# Editing a minibinder against an SGNH hydrolase-type esterase

The surface covered by this 77-residue minibinder consists of a strand, the loop after it and neighbouring helices of a bacterial SGNH hydrolase-type esterase domain-containing protein. The binder's first strand pairs with the target strand through backbone hydrogen bonds, while its helix and fourth strand lie against target helices.

Target sequence: MLSLPGVLEREKPALLILCHGGNDLLRRLDRQQTANNIRAMIRIARERGIGVILIAVPSPGLALSPAPFYREIAAEMKIPLEEEALTGVLSDGSLRSDYIHPNAAGYRRLALSISALLKEKGAVE

Starting binder: QKKKIKRILRIQQIKGPIDEEDLKAKLKQFGKDLLSFLGIDVDNSKAVVKETEVEVTAKDENGNVIYNIKQYFQFEN

Co-folded model of the target and the binder:
Amino acid sequence: MLSLPGVLEREKPALLILCHGGNDLLRRLDRQQTANNIRAMIRIARERGIGVILIAVPSPGLALSPAPFYREIAAEMKIPLEEEALTGVLSDGSLRSDYIHPNAAGYRRLALSISALLKEKGAVE
Amino acid sequence: QKKKIKRILRIQQIKGPIDEEDLKAKLKQFGKDLLSFLGIDVDNSKAVVKETEVEVTAKDENGNVIYNIKQYFQFEN
């Protein structure tokens, strides 16, 4: 797999939908390093004129909730955030195949939520 | 409305172990569903599935690409 700059240069997308950090959170890696990696990915895309939306990944705990750094990144970098959709899917047993993977219905719900965000932010006509 | 080619890239980390063929099928349907919810006709869409990517291309009745979504995914264990 090519590096992110190489993929973006090859694909030349108008929009990047970034869902990243879930494995880092499950492995209990350094939260600051995870957040900084996501910031770097967003910067790489924006330097190329590519729009970015960020999908928050839930953090494990007593109850699933989005990791707080997603909101911080989105506010700092002024990009749209879908904060609740993936958490909602993984909190609903009818929408997941296991605690960390959506089932088919869960992916459909995620698609609906992302499309609604894109329409709300005027990313499509 | 203006006709415009839209190219969307989605990048996702995916924690294994997982049934990869089942995942690819779900991502194929996700791409079609996303375009459909955006109001794009996917009845004539084409999906290409590879080891680390799933791509869905929607075309108009003349064969012009009007939307494309490509999903890259990485498995980490």

Every structure and every shift in binding described here comes from computation, not experiment. Each mutant is made from, and compared with, the working design, meaning the best one so far.

## F30W

What happens when F30, in the binder's helix, grows into tryptophan?

The mutant is expected to be a weaker binder, so F30 stays. Phenylalanine nestles among target residues Y107, L110, A111 and I114, whereas tryptophan misses L110. Elsewhere, binder K15 leaves target N23, and binder Y72 loses its hydrogen bond to target R10. The larger ring may fit this hydrophobic patch poorly and shift the binder.

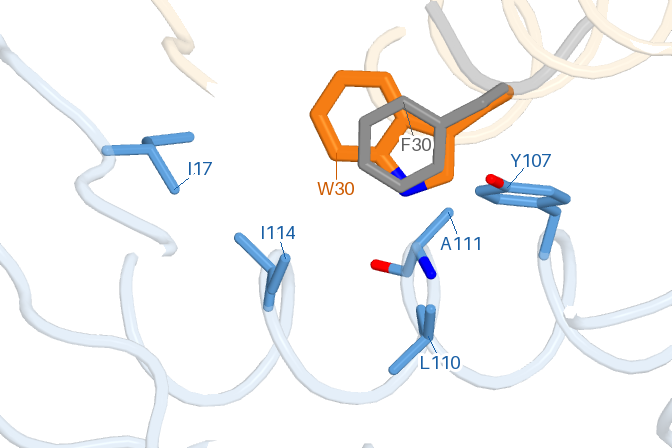
F30W, with the old side chain gray, the new one orange, and target residues I17, Y107, L110, A111 and I114 blue. Dashes in these pictures mark polar contacts in a single prediction; a bond that most other predictions lack is treated as absent in the text.

## T52W

How does tryptophan fare in place of the binder's loop residue T52?

A far weaker binder is expected, and the edit is dropped. T52 has no lasting contact with the target, and the mutant cannot be placed reliably in the complex, so contacts offer no explanation. Such a bulky ring might disturb the binder's own loop.

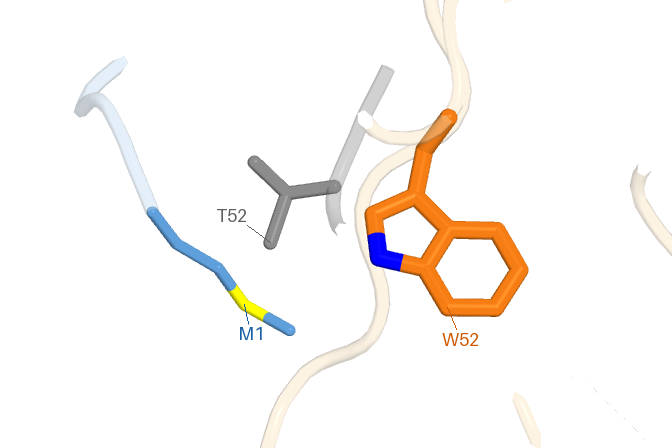
T52W, shown with target M1.

## K26L

Does it matter if K26 in the binder's helix becomes leucine?

Predicted binding is about the same, and the working design keeps lysine. The old side chain rests against target N103 and Y107, the new one against A104 and Y107. Leucine plausibly supplies much the same packing as lysine's hydrocarbon stem.

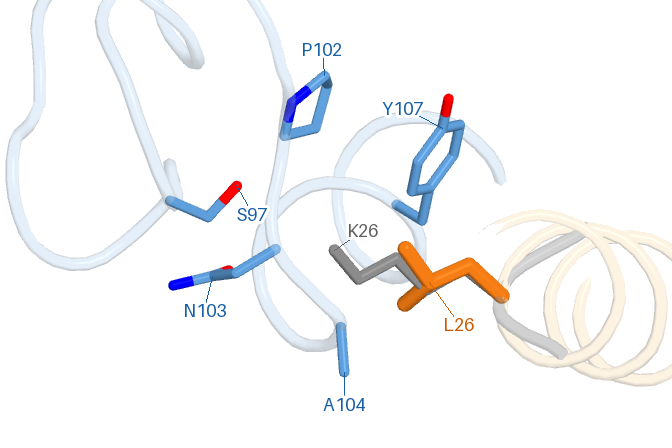
K26L beside target N103, A104 and Y107.

## Y72Q

What follows from replacing Y72, on the binder's fourth strand, with glutamine?

This mutant is expected to be a much weaker binder and is set aside. Tyrosine lies against target V7 and E11 and hydrogen-bonds to target R10 and E11. With glutamine, no dependable bound arrangement emerges. Glutamine can also form hydrogen bonds, so the ring's reach and packing surface may be what is missing.

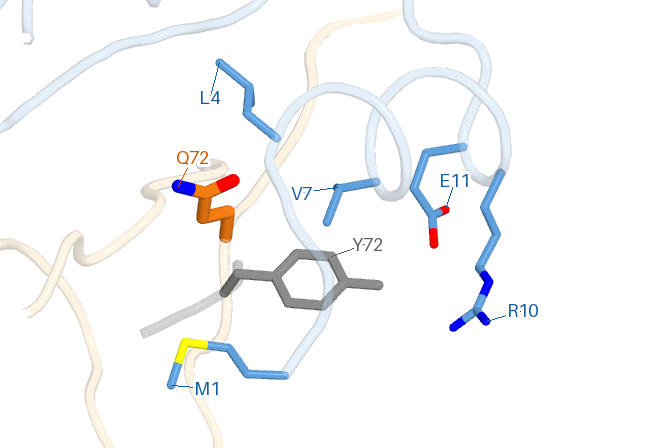
Y72Q near target V7, R10 and E11.

## R10I

How does isoleucine compare with R10 on the binder's first strand?

It is expected to make a stronger binder, and R10I enters the working design. Both side chains touch target I17, and binder K26 gains a hydrogen bond to the backbone of target P102. Isoleucine favors strand geometry and is a natural neighbour for another isoleucine, either of which could account for the gain.

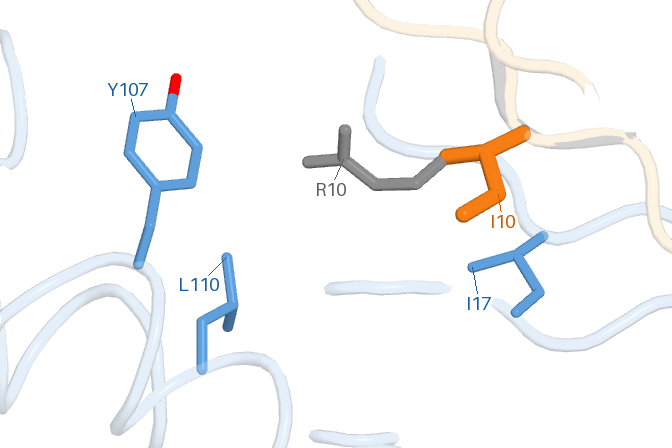
R10I with target I17, Y107 and L110.

## K6F

What does phenylalanine do in place of K6, earlier on the same strand?

The mutant is expected to be a stronger binder, so K6F is carried forward with R10I. Lysine only grazes target V124 and E125, while phenylalanine settles against both. The ring probably covers nonpolar surface at the target's C-terminus that the flexible, charged lysine leaves open.

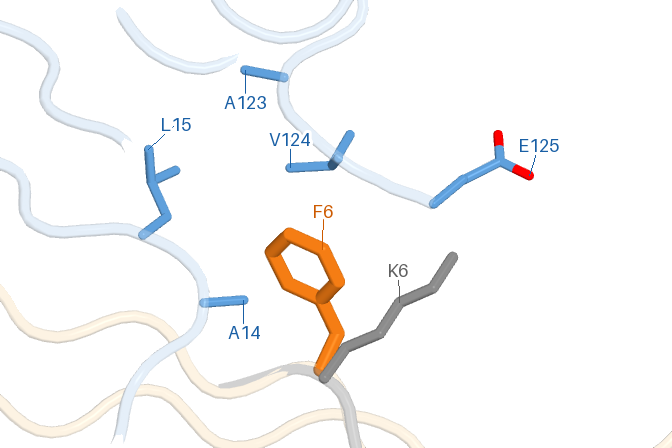
K6F with target A14, L15, V124 and E125.

## T52E

What if the binder's loop residue T52 becomes glutamate?

No real change in binding is expected, and threonine remains. Neither residue holds a contact with the target. Set beside T52W, this suggests that the loop accepts a flexible, polar side chain more readily than a large aromatic one.

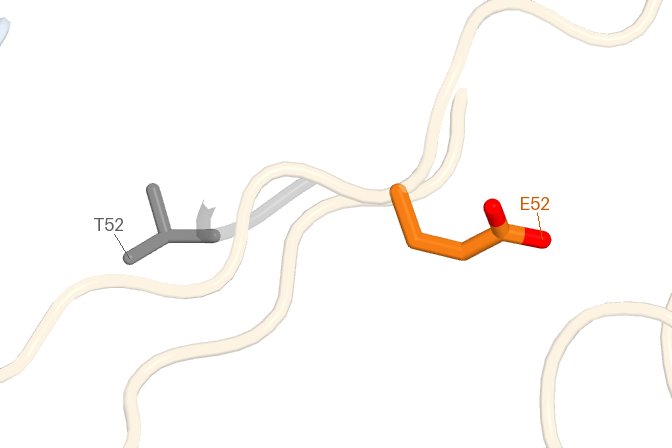
T52E, with the old binder overlaid on the new pose and no target residue near enough to draw.

## Q12F

How does the binder respond when Q12, on its first strand, becomes phenylalanine?

The prediction is a weaker binder, so Q12 is retained. Glutamine just brushes target C19; phenylalanine sits more fully against it. Binder L9 also gains contact with target V7, and binder Q74 a hydrogen bond to target H20. However, binder Q13 loses its own bond to H20, and binder E76 approaches the like-charged target D24. These costs may outweigh the added packing.

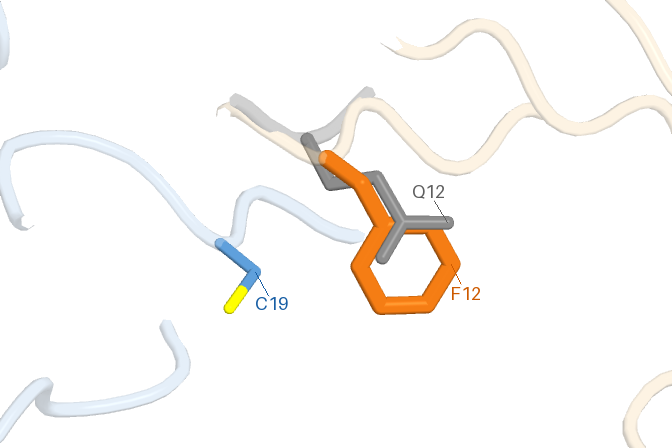
Q12F next to target C19.

## F37I

What comes of exchanging F37 in the binder's helix for isoleucine?

A far weaker binder is expected, and F37 stays. The ring spans target R108, A111 and L112. Isoleucine keeps A111, L112 and the backbone hydrogen bond to target K119, but trades R108 for S115, which binder L34 stops touching. Being shorter and less suited to a helix, isoleucine probably cannot cover this surface as the ring does.

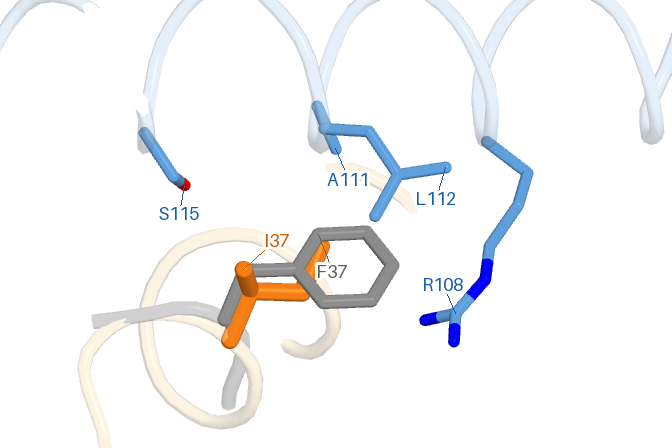
F37I against target R108, A111, L112 and S115.

## Q13H

Does histidine behave differently from Q13 on the binder's first strand?

The two versions are expected to bind about equally, and glutamine is kept. Histidine still touches and hydrogen-bonds to target H20, although the bonds to the backbone of target C19 and G21 disappear. Binder L9 and L23 gain contacts with target V7 and Y107, respectively, while binder E76 nears target D24. The gains and losses may roughly cancel.

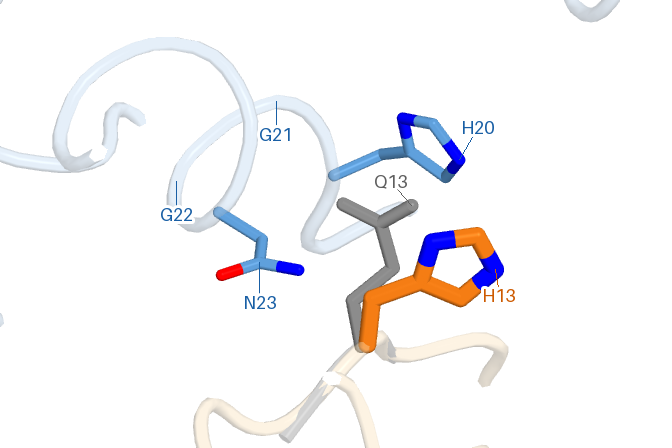
Q13H alongside target H20, G21, G22 and N23.

## K15E

What is the effect of reversing the charge of binder K15, on the first strand, with glutamate?

Expected binding is essentially unchanged, so the edit is not taken up. Either residue touches target N23 and hydrogen-bonds through its backbone to target H101. Glutamate swaps target I100 for L26, and binder Q13 gains a bond to the backbone of target N23. A backbone bond needs no particular charge, which may explain the tolerance.

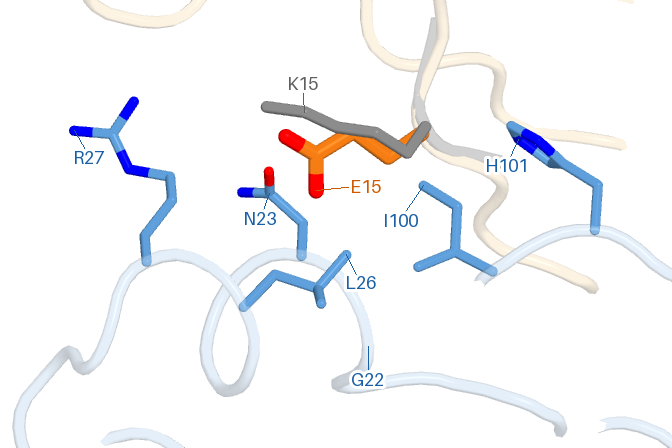
K15E among target N23, L26, I100 and H101.

## Y67K

How does lysine fare in place of Y67 on the binder's fourth strand?

This mutant is expected to be a much weaker binder, and tyrosine stays. Neither side chain consistently reaches the target. Binder Q13 loses its hydrogen bond to target H20, but that hardly explains so large a drop. Tyrosine may instead support the binder's own fold.

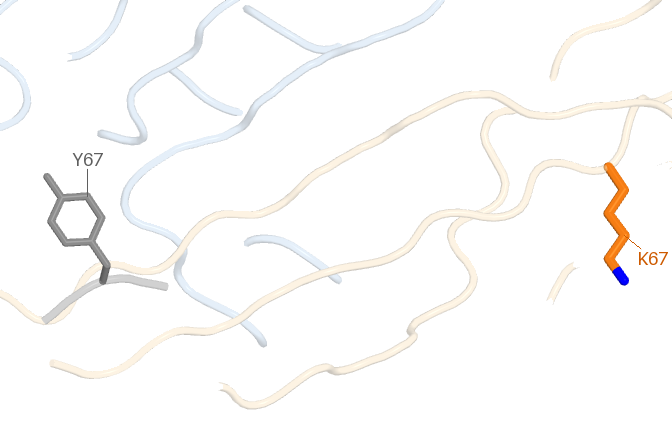
Y67K, with the old binder superimposed on the new pose and no target residue within drawing range.

## I18D

What happens when I18, in the loop before the binder's helix, becomes aspartate?

A weaker binder is predicted, leaving the working design as it is. Isoleucine leans on target H101, whereas aspartate finds no steady partner. Binder L9 and Q13 gain contacts with target V7 and N23, respectively, but binder K70 nears the like-charged target R10. Losing the nonpolar cover on H101 is a likely cost.

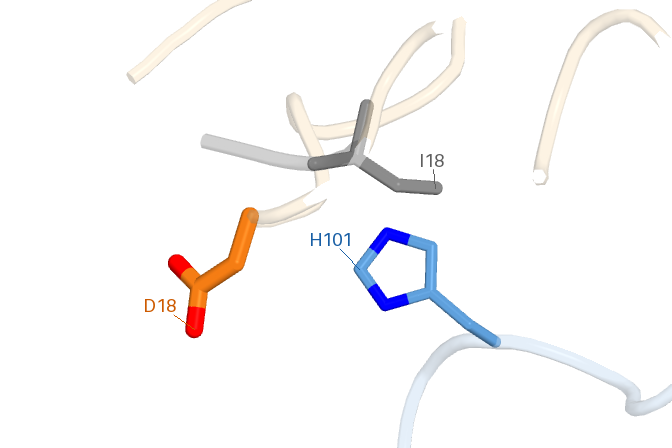
I18D beside target H101.

## F6W

What does enlarging the binder's F6 to tryptophan do?

The result is expected to be a far weaker binder, so F6 remains. Tryptophan loses the contacts with target V124 and E125. Binder R7 also leaves target P13, and binder Q13 loses its bond to target H20, although new contacts form with target V7 and N23. Together with K6F, this suggests a site that suits a phenyl ring but not the larger indole.

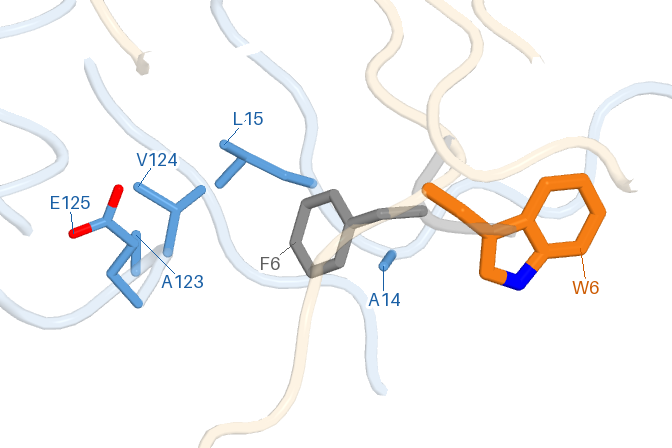
F6W with target A14, L15, V124 and E125.

## E76I

How does isoleucine compare with E76, at the end of the binder's fourth strand?

The mutant is expected to be a stronger binder, and E76I joins the working design. Glutamate has no stable target contact and isoleucine only skims target N23, so direct packing explains little. The edit may help by stabilizing the strand, or by removing a negative charge that approaches target D24 in the Q12F and Q13H mutants.

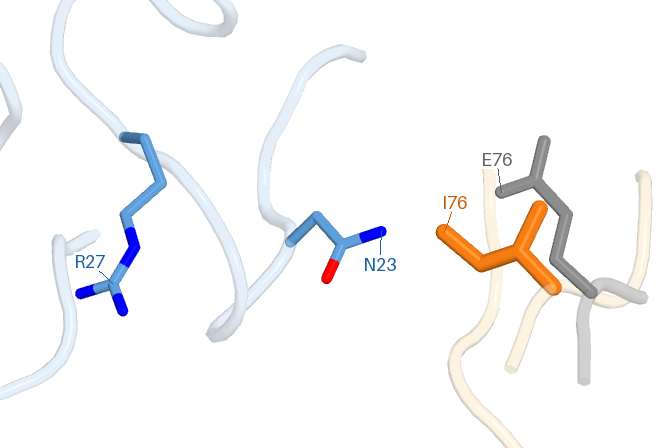
E76I near target N23 and R27.

## L34F

What if L34 in the binder's helix becomes phenylalanine?

A weaker binder is expected, and leucine is kept. Phenylalanine retains leucine's contacts with target A111, I114 and S115 and adds L118, while binder L23 reaches target Y107. Yet binder F30 loses target I114, and binder L38 loses target L118. The ring seems to gain its place by displacing its neighbours.

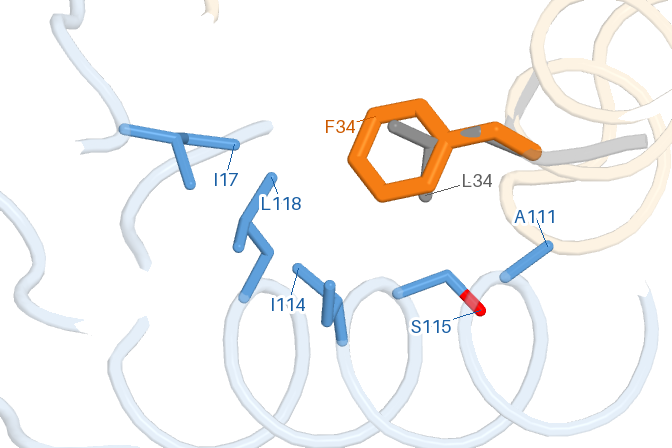
L34F among target A111, I114, S115 and L118.

## The resulting design

The best design combines K6F, R10I and E76I. It is expected to be a far stronger binder than the start, and its interface is modelled with confidence.

Final binder: QKKKIFRILIIQQIKGPIDEEDLKAKLKQFGKDLLSFLGIDVDNSKAVVKETEVEVTAKDENGNVIYNIKQYFQFIN

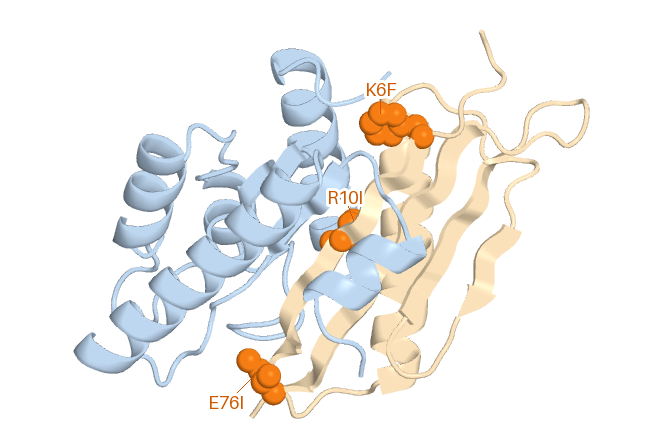
The whole final complex, with the target pale blue, the binder pale orange and the side chains changed by K6F, R10I and E76I as orange spheres.

## What this target wants from a binder

The predictions favor a binder strand whose residues 7 to 13 pair with the backbone of target A14 to C19. Along that strand they prefer phenylalanine at position 6, by target V124, and isoleucine at 10, against target I17. On the binder's helix, they favor F30, L34 and F37 over the alternatives tried, forming a hydrophobic face with L38 across target Y107 to K119. They also favor the binder's nonpolar I18 on target H101, its aromatic, hydrogen-bonding Y72 by target V7 and E11, and isoleucine over glutamate at 76. Binder positions 13, 15 and 26 tolerate the alternatives tried.

The predictions argue against larger rings at binder positions 6 and 30, phenylalanine at 12 or 34, aspartate at 18, and removing the rings at 37 and 72. They also warn against tryptophan at 52 and lysine at 67, where the original residues make no steady contact with the target but may help the binder hold its shape.